# Substitutions in a minibinder against an ABM domain-containing protein

A phenylalanine in a loop, the only aromatic residue of the site, marks this surface of an ABM domain-containing protein from unclassified Candidatus Aminicenantes. The binder is a helical miniprotein of 93 residues. Every structure and outcome here is computed from predicted complexes, and none is measured.

Target sequence: MNLRVGRRTGFMIPNPADTKNPSKTRGENMFARVTTLPFLVEKYDEGVRIFKESVVPAAKAQKGFRAAFLLGNRKDGRGLALTFWDDEASAVANEENLYYQEQLIKFLPNFTSDPIREGFEVVVEAR

Starting binder: SKLKKLKREILENFIELYFAAIRKDSEEAKEKIRMIIKLIKENIKPPSEYKSKLIKGLYDLLKVPIDDPNYKEKIVEIIELNEKLFEELEAAQ

Modelled complex:
């Protein structure tokens, strides 16, 4: 079952057919989950704390985890959570194993509206 | 596991309930409350003090006007009861 919280905001669950072709993905680019976290401005620091203290450790425990970033704009309270995974299947699996719902529920009092979550293939990586 | 899938589905409905409350959408909020009650009753059979308190809290919330200034706080309190229930169920597994 898809998470309904993100559907109104344009969130898409990856096409199952895409996740069923693992043998064609050797050397496959990372997959990113990009989630807009619409914090109340006065709860911005609490949102950052929850990400750092709960989301990051929980994400690191998930199979296929590569990296996590939280971008923030303190002026309007908008957070942008970026998580990076070995492949799309790994990103989808963390949603099915309860991880996402358990983290999202902790943010609820901090939100002004529904979060927006999208998936992207990482097509260019540079450091 | 069946318990993990049940927990996920219940949490999804709580999240949707909370956002319905932000939007002041009383009909959607009641729909989610009733769905949570249904999921609990159909899938959690052993008696439990937390189960009883959770179901009572959900039925009581059906009677609260959506514009009650404490509506969202009541949802959070009910979510805390749900957490206790699932801690109990997970420990028994």
């Amino acid at each position: 079952m898809n998470l309904r919280v993100g559907r109104r905001t344009g969130f898409m669950i990856p096409n199952p057919a895409d996740t069923k072709n693992p043998s064609k993905t050797r050397g496959e680019n990372m997959f990113a989950r990009v989630t807009t976290l619409p914090f109340l401005v006065e709860k911005y620091d609490e949102g950052v704390r929850i990400f750092k203290e709960s989301v990051v450790p929980a994400a690191k425990a998930q199979k296929g985890f590569r990296a996590a970033f939280l971008l923030g704009n303190r002026k309007d309270g908008r957070g942008l959570a970026l998580t990076f995974w070995d492949d799309e299947a790994s990103a989808v699996a963390n949603e099915e194993n309860l991880y996402y719902q358990e983290q999202l529920i902790k943010f609820l009092p901090n939100f002004t509206s529904d979060p927006i979550r999208e998936g992207f293939e990482v097509v260019v990586e540079a450091r | 596991s069946k318990l993990k899938k049940l927990k996920r589905e219940i949490l999804e409905n709580f999240i949707e309930l909370y956002f319905a409350a932000i939007r002041k959408d009383s009909e959607e909020a009641k729909e989610k409350i009733r769905m949570i009650i249904k999921l609990i009753k159909e899938n959690i059979k052993p008696p439990s003090e937390y189960k009883s308190k959770l179901i009572k809290g959900l039925y009581d919330l059906l009677k609260v006007p959506i514009d009650d200034p404490n509506y969202k706080e009541k949802i959070v309190e009910i979510i805390e009861l749900n957490e206790k229930l699932f801690e109990e169920l997970e420990a028994a597994q």

The target's F111 follows a helical stretch bearing Q101, E102, L104, I105, L108 and P109, and its loop continues through D114 and P115. Binder helix 1 runs along this surface, with helix 4 touching I105. Each mutant is made from the current lead, initially the starting binder, and compared with it. Substituted positions always belong to the binder.

## 1. Position 19

F to Q at position 19 scores far below the current lead. The phenylalanine, on helix 1, rests against target L108, F111, S113, D114 and P115, whereas the glutamine mutant cannot be placed reliably. A polar amide probably suits this largely nonpolar patch poorly.

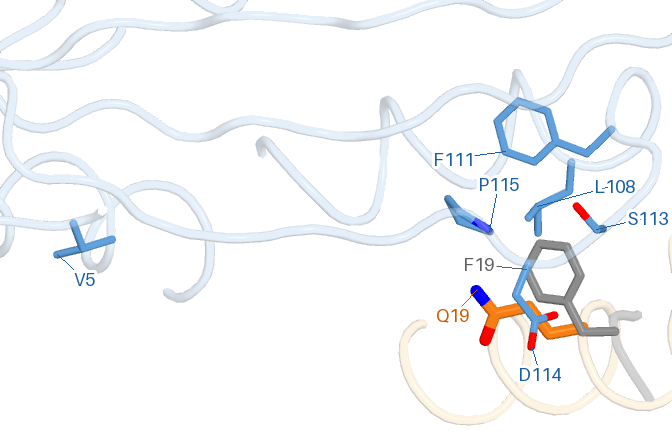
F to Q at position 19, with the old side chain gray, the new one orange and target residues, including L108, F111 and P115, blue. The close-ups each come from a single predicted structure, whose polar contacts are dashed; the description keeps to bonds found in a majority of the models.

## 2. Position 22

With I to K at position 22, the mutant scores below the current lead. Lysine keeps isoleucine's contact with target T112 and adds a hydrogen bond to the F111 backbone. However, binder L11 loses target I105 and binder F19 loses target S113, suggesting that the bond does not repay the disturbed packing.

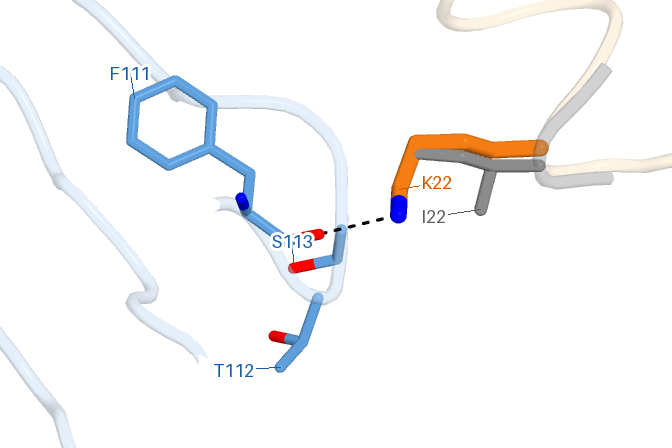
I to K at position 22, beside target F111, T112 and S113.

## 3. Positions 23 and 79

R to I at position 23 and I to L at position 79 together score below the current lead. Position 23 gives up its salt bridge to target D114, while position 79, on helix 4, still touches target I105. The lost charge pair is a plausible cause, although neither substitution is tested alone.

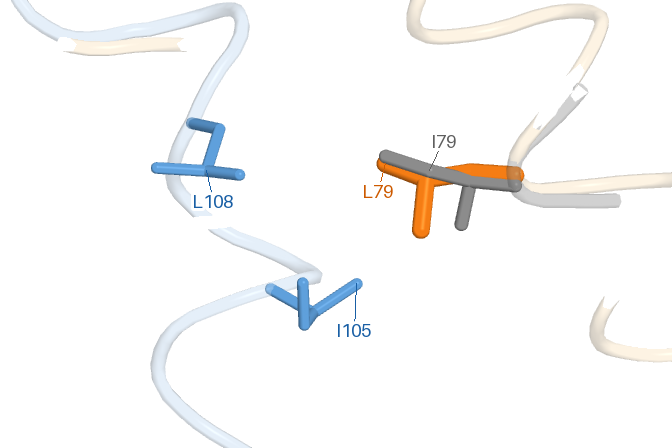
I to L at position 79, with target I105 and L108.

## 4. Positions 19 and 23

Combining F to M at position 19 with R to N at position 23 gives a score below the current lead. Methionine retains only target D114 and P115 among the ring's partners, and asparagine replaces the D114 salt bridge with a hydrogen bond. Either change could be responsible.

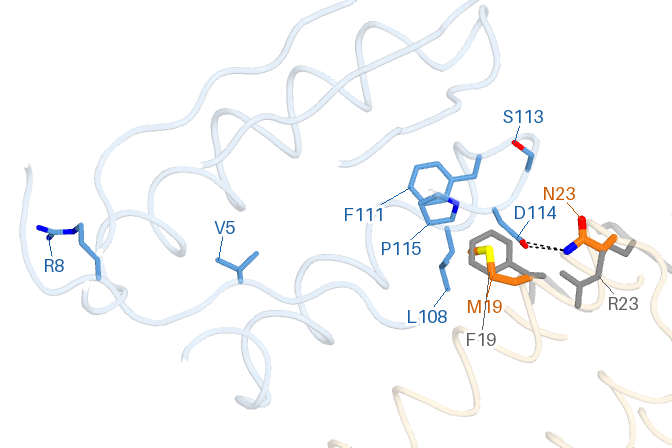
F to M at position 19 and R to N at position 23, near target F111, D114 and P115.

## 5. Position 7

K to R at position 7 scores about level with the current lead and is not kept. Both side chains lie against target L98 and form a salt bridge with E102, so they appear to do the same job.

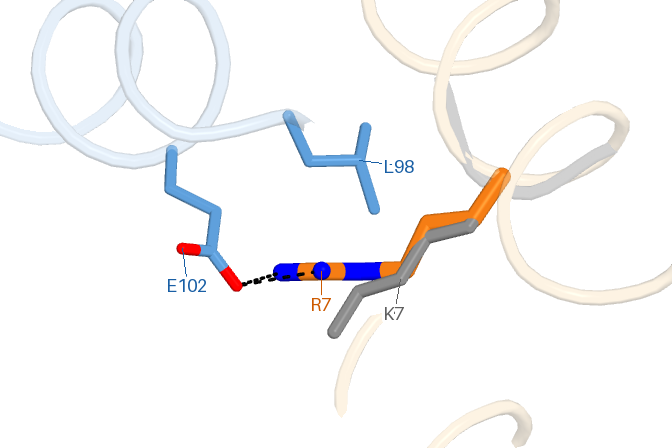
K to R at position 7, with target L98 and E102.

## 6. Positions 8 and 16

A mutant carrying R to F at position 8 and E to R at position 16 roughly ties with the current lead, which stays. Phenylalanine trades contact with target E96 for L98 and remains against Q101, to which its backbone hydrogen-bonds. Position 16 has no persistent target partner in either form. Gains and losses may cancel.

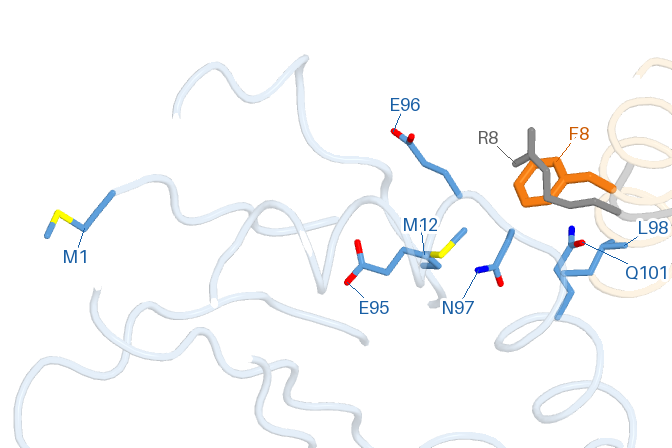
R to F at position 8, near target E96, L98 and Q101.

## 7. Position 19

F to L at position 19 scores above the current lead and replaces it. Leucine keeps target L108, D114 and P115 but releases F111 and S113, while binder Y18 gains target P109. A compact hydrophobic side chain may let the helix settle better, even with a shorter reach.

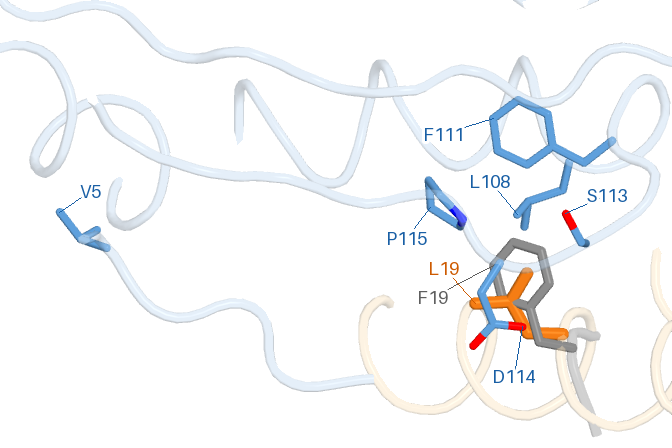
F to L at position 19, among target L108, F111, D114 and P115.

## 8. Position 5

The score is essentially unchanged by K to A at position 5, and lysine is retained. Neither residue engages the target steadily, which probably explains the tolerance.

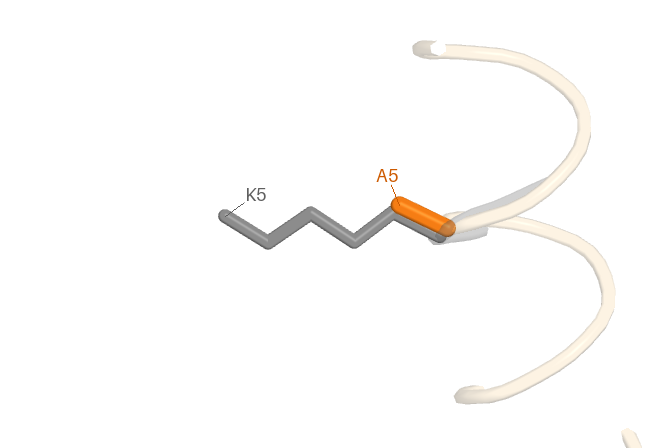
K to A at position 5, with no target residue near enough to draw.

## 9. Positions 12 and 19

E to D at position 12, paired with L to F at position 19, scores below the current lead. Aspartate preserves the hydrogen bond to target Q101. Phenylalanine regains target F111, but binder Y18 loses target P109. This agrees with the earlier preference for leucine, though a cost from the shorter acid cannot be excluded.

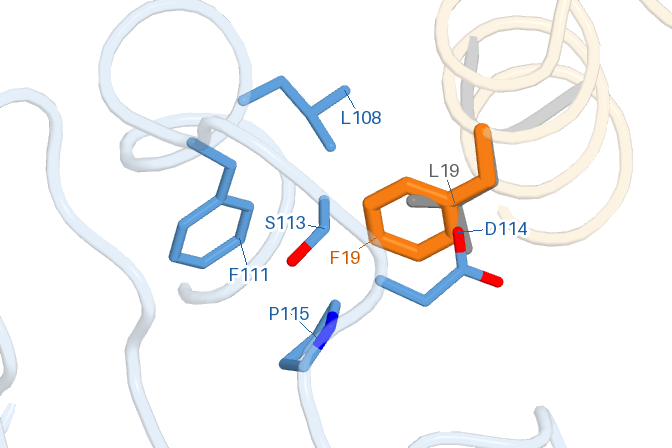
L to F at position 19, with the old binder overlaid on the new pose near target L108, F111 and P115.

## 10. Position 4

With K to M at position 4, the mutant scores above the current lead and is carried forward. Both residues touch target N97 and L98, so the contacts alone do not explain the gain. An uncharged, hydrophobic side chain may be the better neighbor for L98.

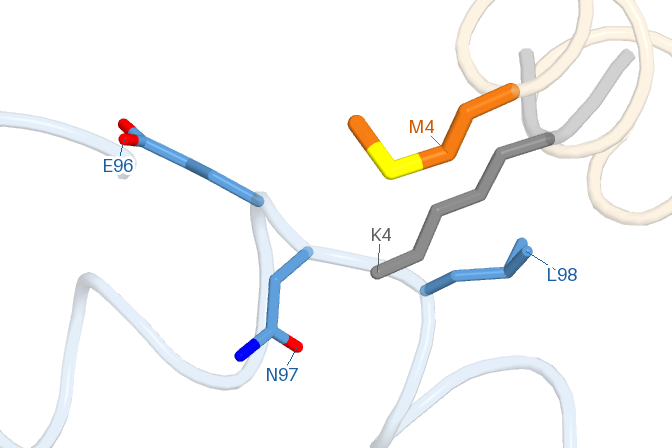
K to M at position 4, beside target E96, N97 and L98.

## 11. Position 13

N to M at position 13 scores on a par with the current lead and is set aside. The position makes no lasting target contact before or after, so the added hydrophobicity apparently finds no partner.

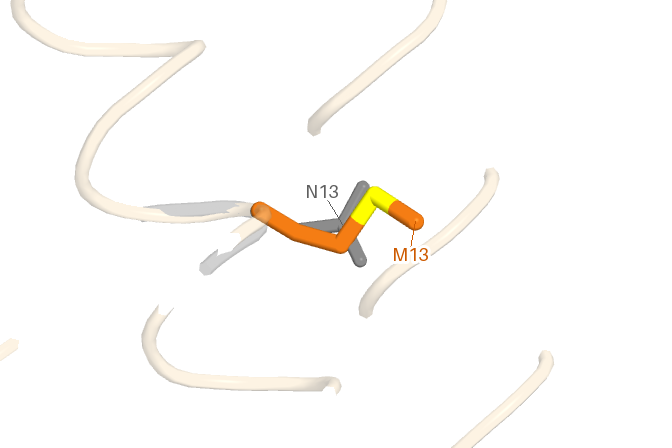
N to M at position 13, with no target residue in drawing range.

## 12. Positions 8 and 18

Together, R to I at position 8 and Y to W at position 18 score far below the current lead. Isoleucine still meets target E96, L98 and Q101 but lacks arginine's hydrogen bond to the E96 backbone. Tryptophan stays against target L108 and P109 and adds a hydrogen bond to the L108 backbone. The lost arginine, the bulkier ring or both could account for the drop.

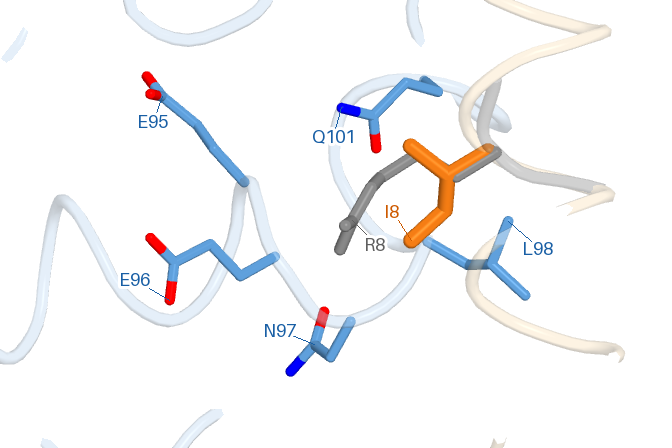
R to I at position 8, with target E96, L98 and Q101.

## 13. Position 22

I to H at position 22 puts the score far below the current lead. Isoleucine here leans on target F111, whereas histidine contacts T112 and hydrogen-bonds to its backbone. As with lysine, a new polar bond accompanies a poorer result, suggesting that this position prefers a nonpolar side chain.

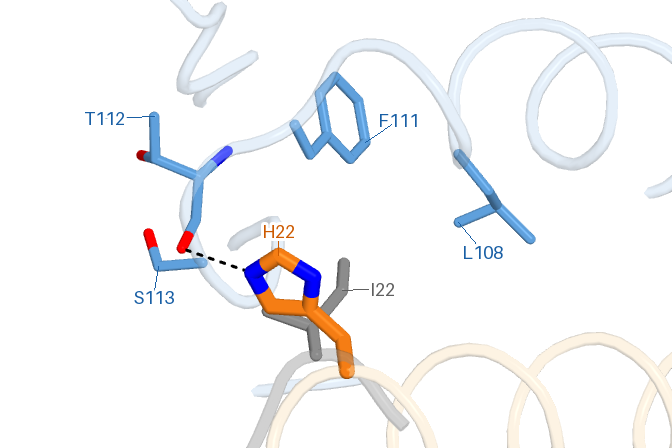
I to H at position 22, near target F111, T112 and S113.

## 14. Positions 7 and 76

K to H at position 7 with V to L at position 76 scores above the current lead, and both substitutions are kept. Histidine holds target L98 but loses the E102 salt bridge. On helix 4, leucine sits against target P109, which valine only grazes. Target I105 gains binder L11 and loses binder I79, and binder E83 approaches the similarly charged target E102. Improved packing may outweigh the less favorable charges, but neither substitution can be credited alone.

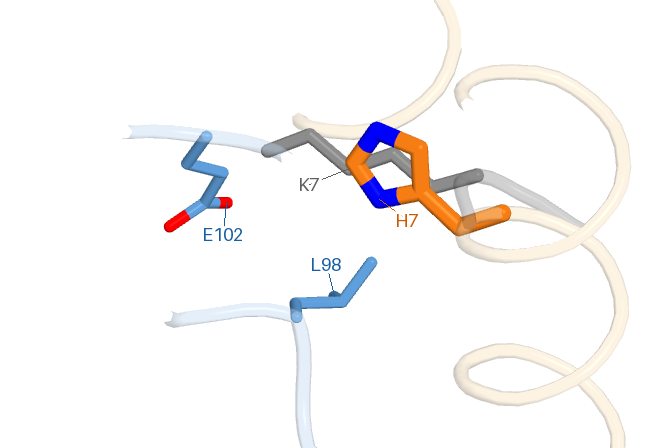
K to H at position 7, beside target L98 and E102.

## 15. Position 8

The mutant with R to K at position 8 scores below the current lead. Lysine maintains contact with target E96 and Q101 but no longer reaches L98. Since the charge is conserved, arginine's longer, broader side chain probably matters.

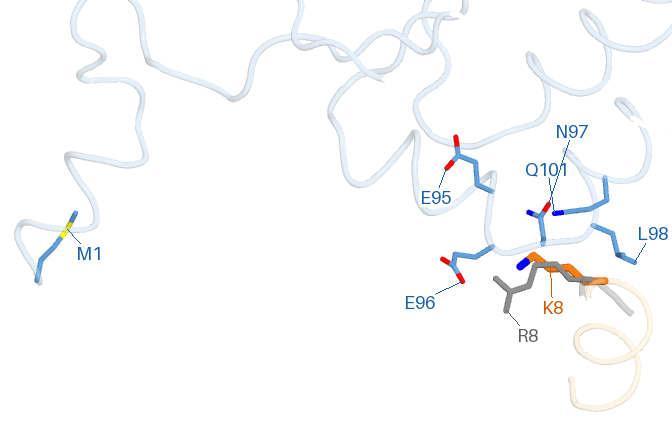
R to K at position 8, among target E96, L98 and Q101.

## 16. Position 19

L to H at position 19 scores far below the current lead. Histidine keeps target D114 and P115, adds F111 and hydrogen-bonds to D114. Meanwhile, binder R8, I15 and Y18 lose target L98, L108 and P109, respectively. Taken with the glutamine result, this suggests that a polar residue here unsettles the helix's fit.

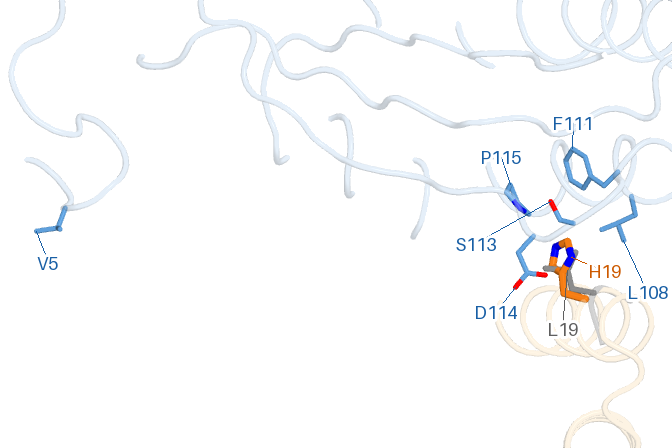
L to H at position 19, with target L108, F111, D114 and P115.

## The best design and the target's preferences

Mutant 14 is the best overall, scoring far above the starting binder with a confidently predicted interface. It carries K to M at position 4, K to H at position 7, F to L at position 19 and V to L at position 76.

Final binder: SKLMKLHREILENFIELYLAAIRKDSEEAKEKIRMIIKLIKENIKPPSEYKSKLIKGLYDLLKVPIDDPNYKEKILEIIELNEKLFEELEAAQ

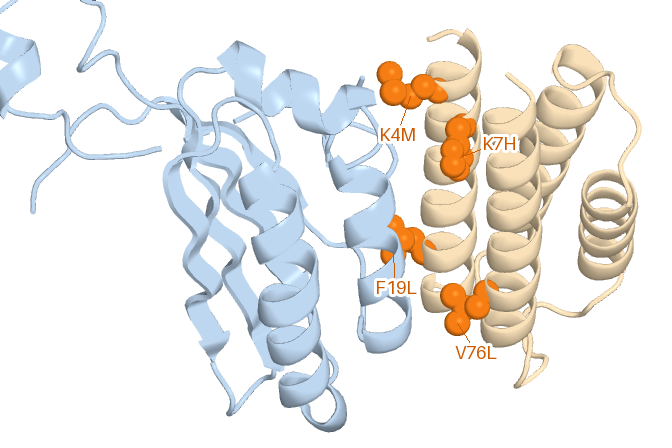
The final complex, with the target pale blue, the binder pale orange and side chains that differ from the start as orange spheres.

The predictions favor a largely hydrophobic face on binder helix 1. Its L11, I15 and Y18 cover the target helix from Q101 to P109, although none is varied alone. Toward the target's F111 loop, leucine is preferred at position 19 and isoleucine at 22. At the other end, methionine at 4 suits target L98, and histidine at 7 is favored jointly with leucine at 76, which reaches target P109.

Polar residues complete the modelled interface: binder R8 lies across target E96, L98 and Q101, binder E12 hydrogen-bonds to target Q101, and binder R23 pairs with target D114. The predictions disfavor polar side chains at 19 and 22, even when they add hydrogen bonds, as well as lysine at 8. Replacing R23, or combining isoleucine at 8 with tryptophan at 18, also looks unfavorable, on evidence from double mutants only. The substitutions at positions 5 and 13, away from the interface, make little predicted difference.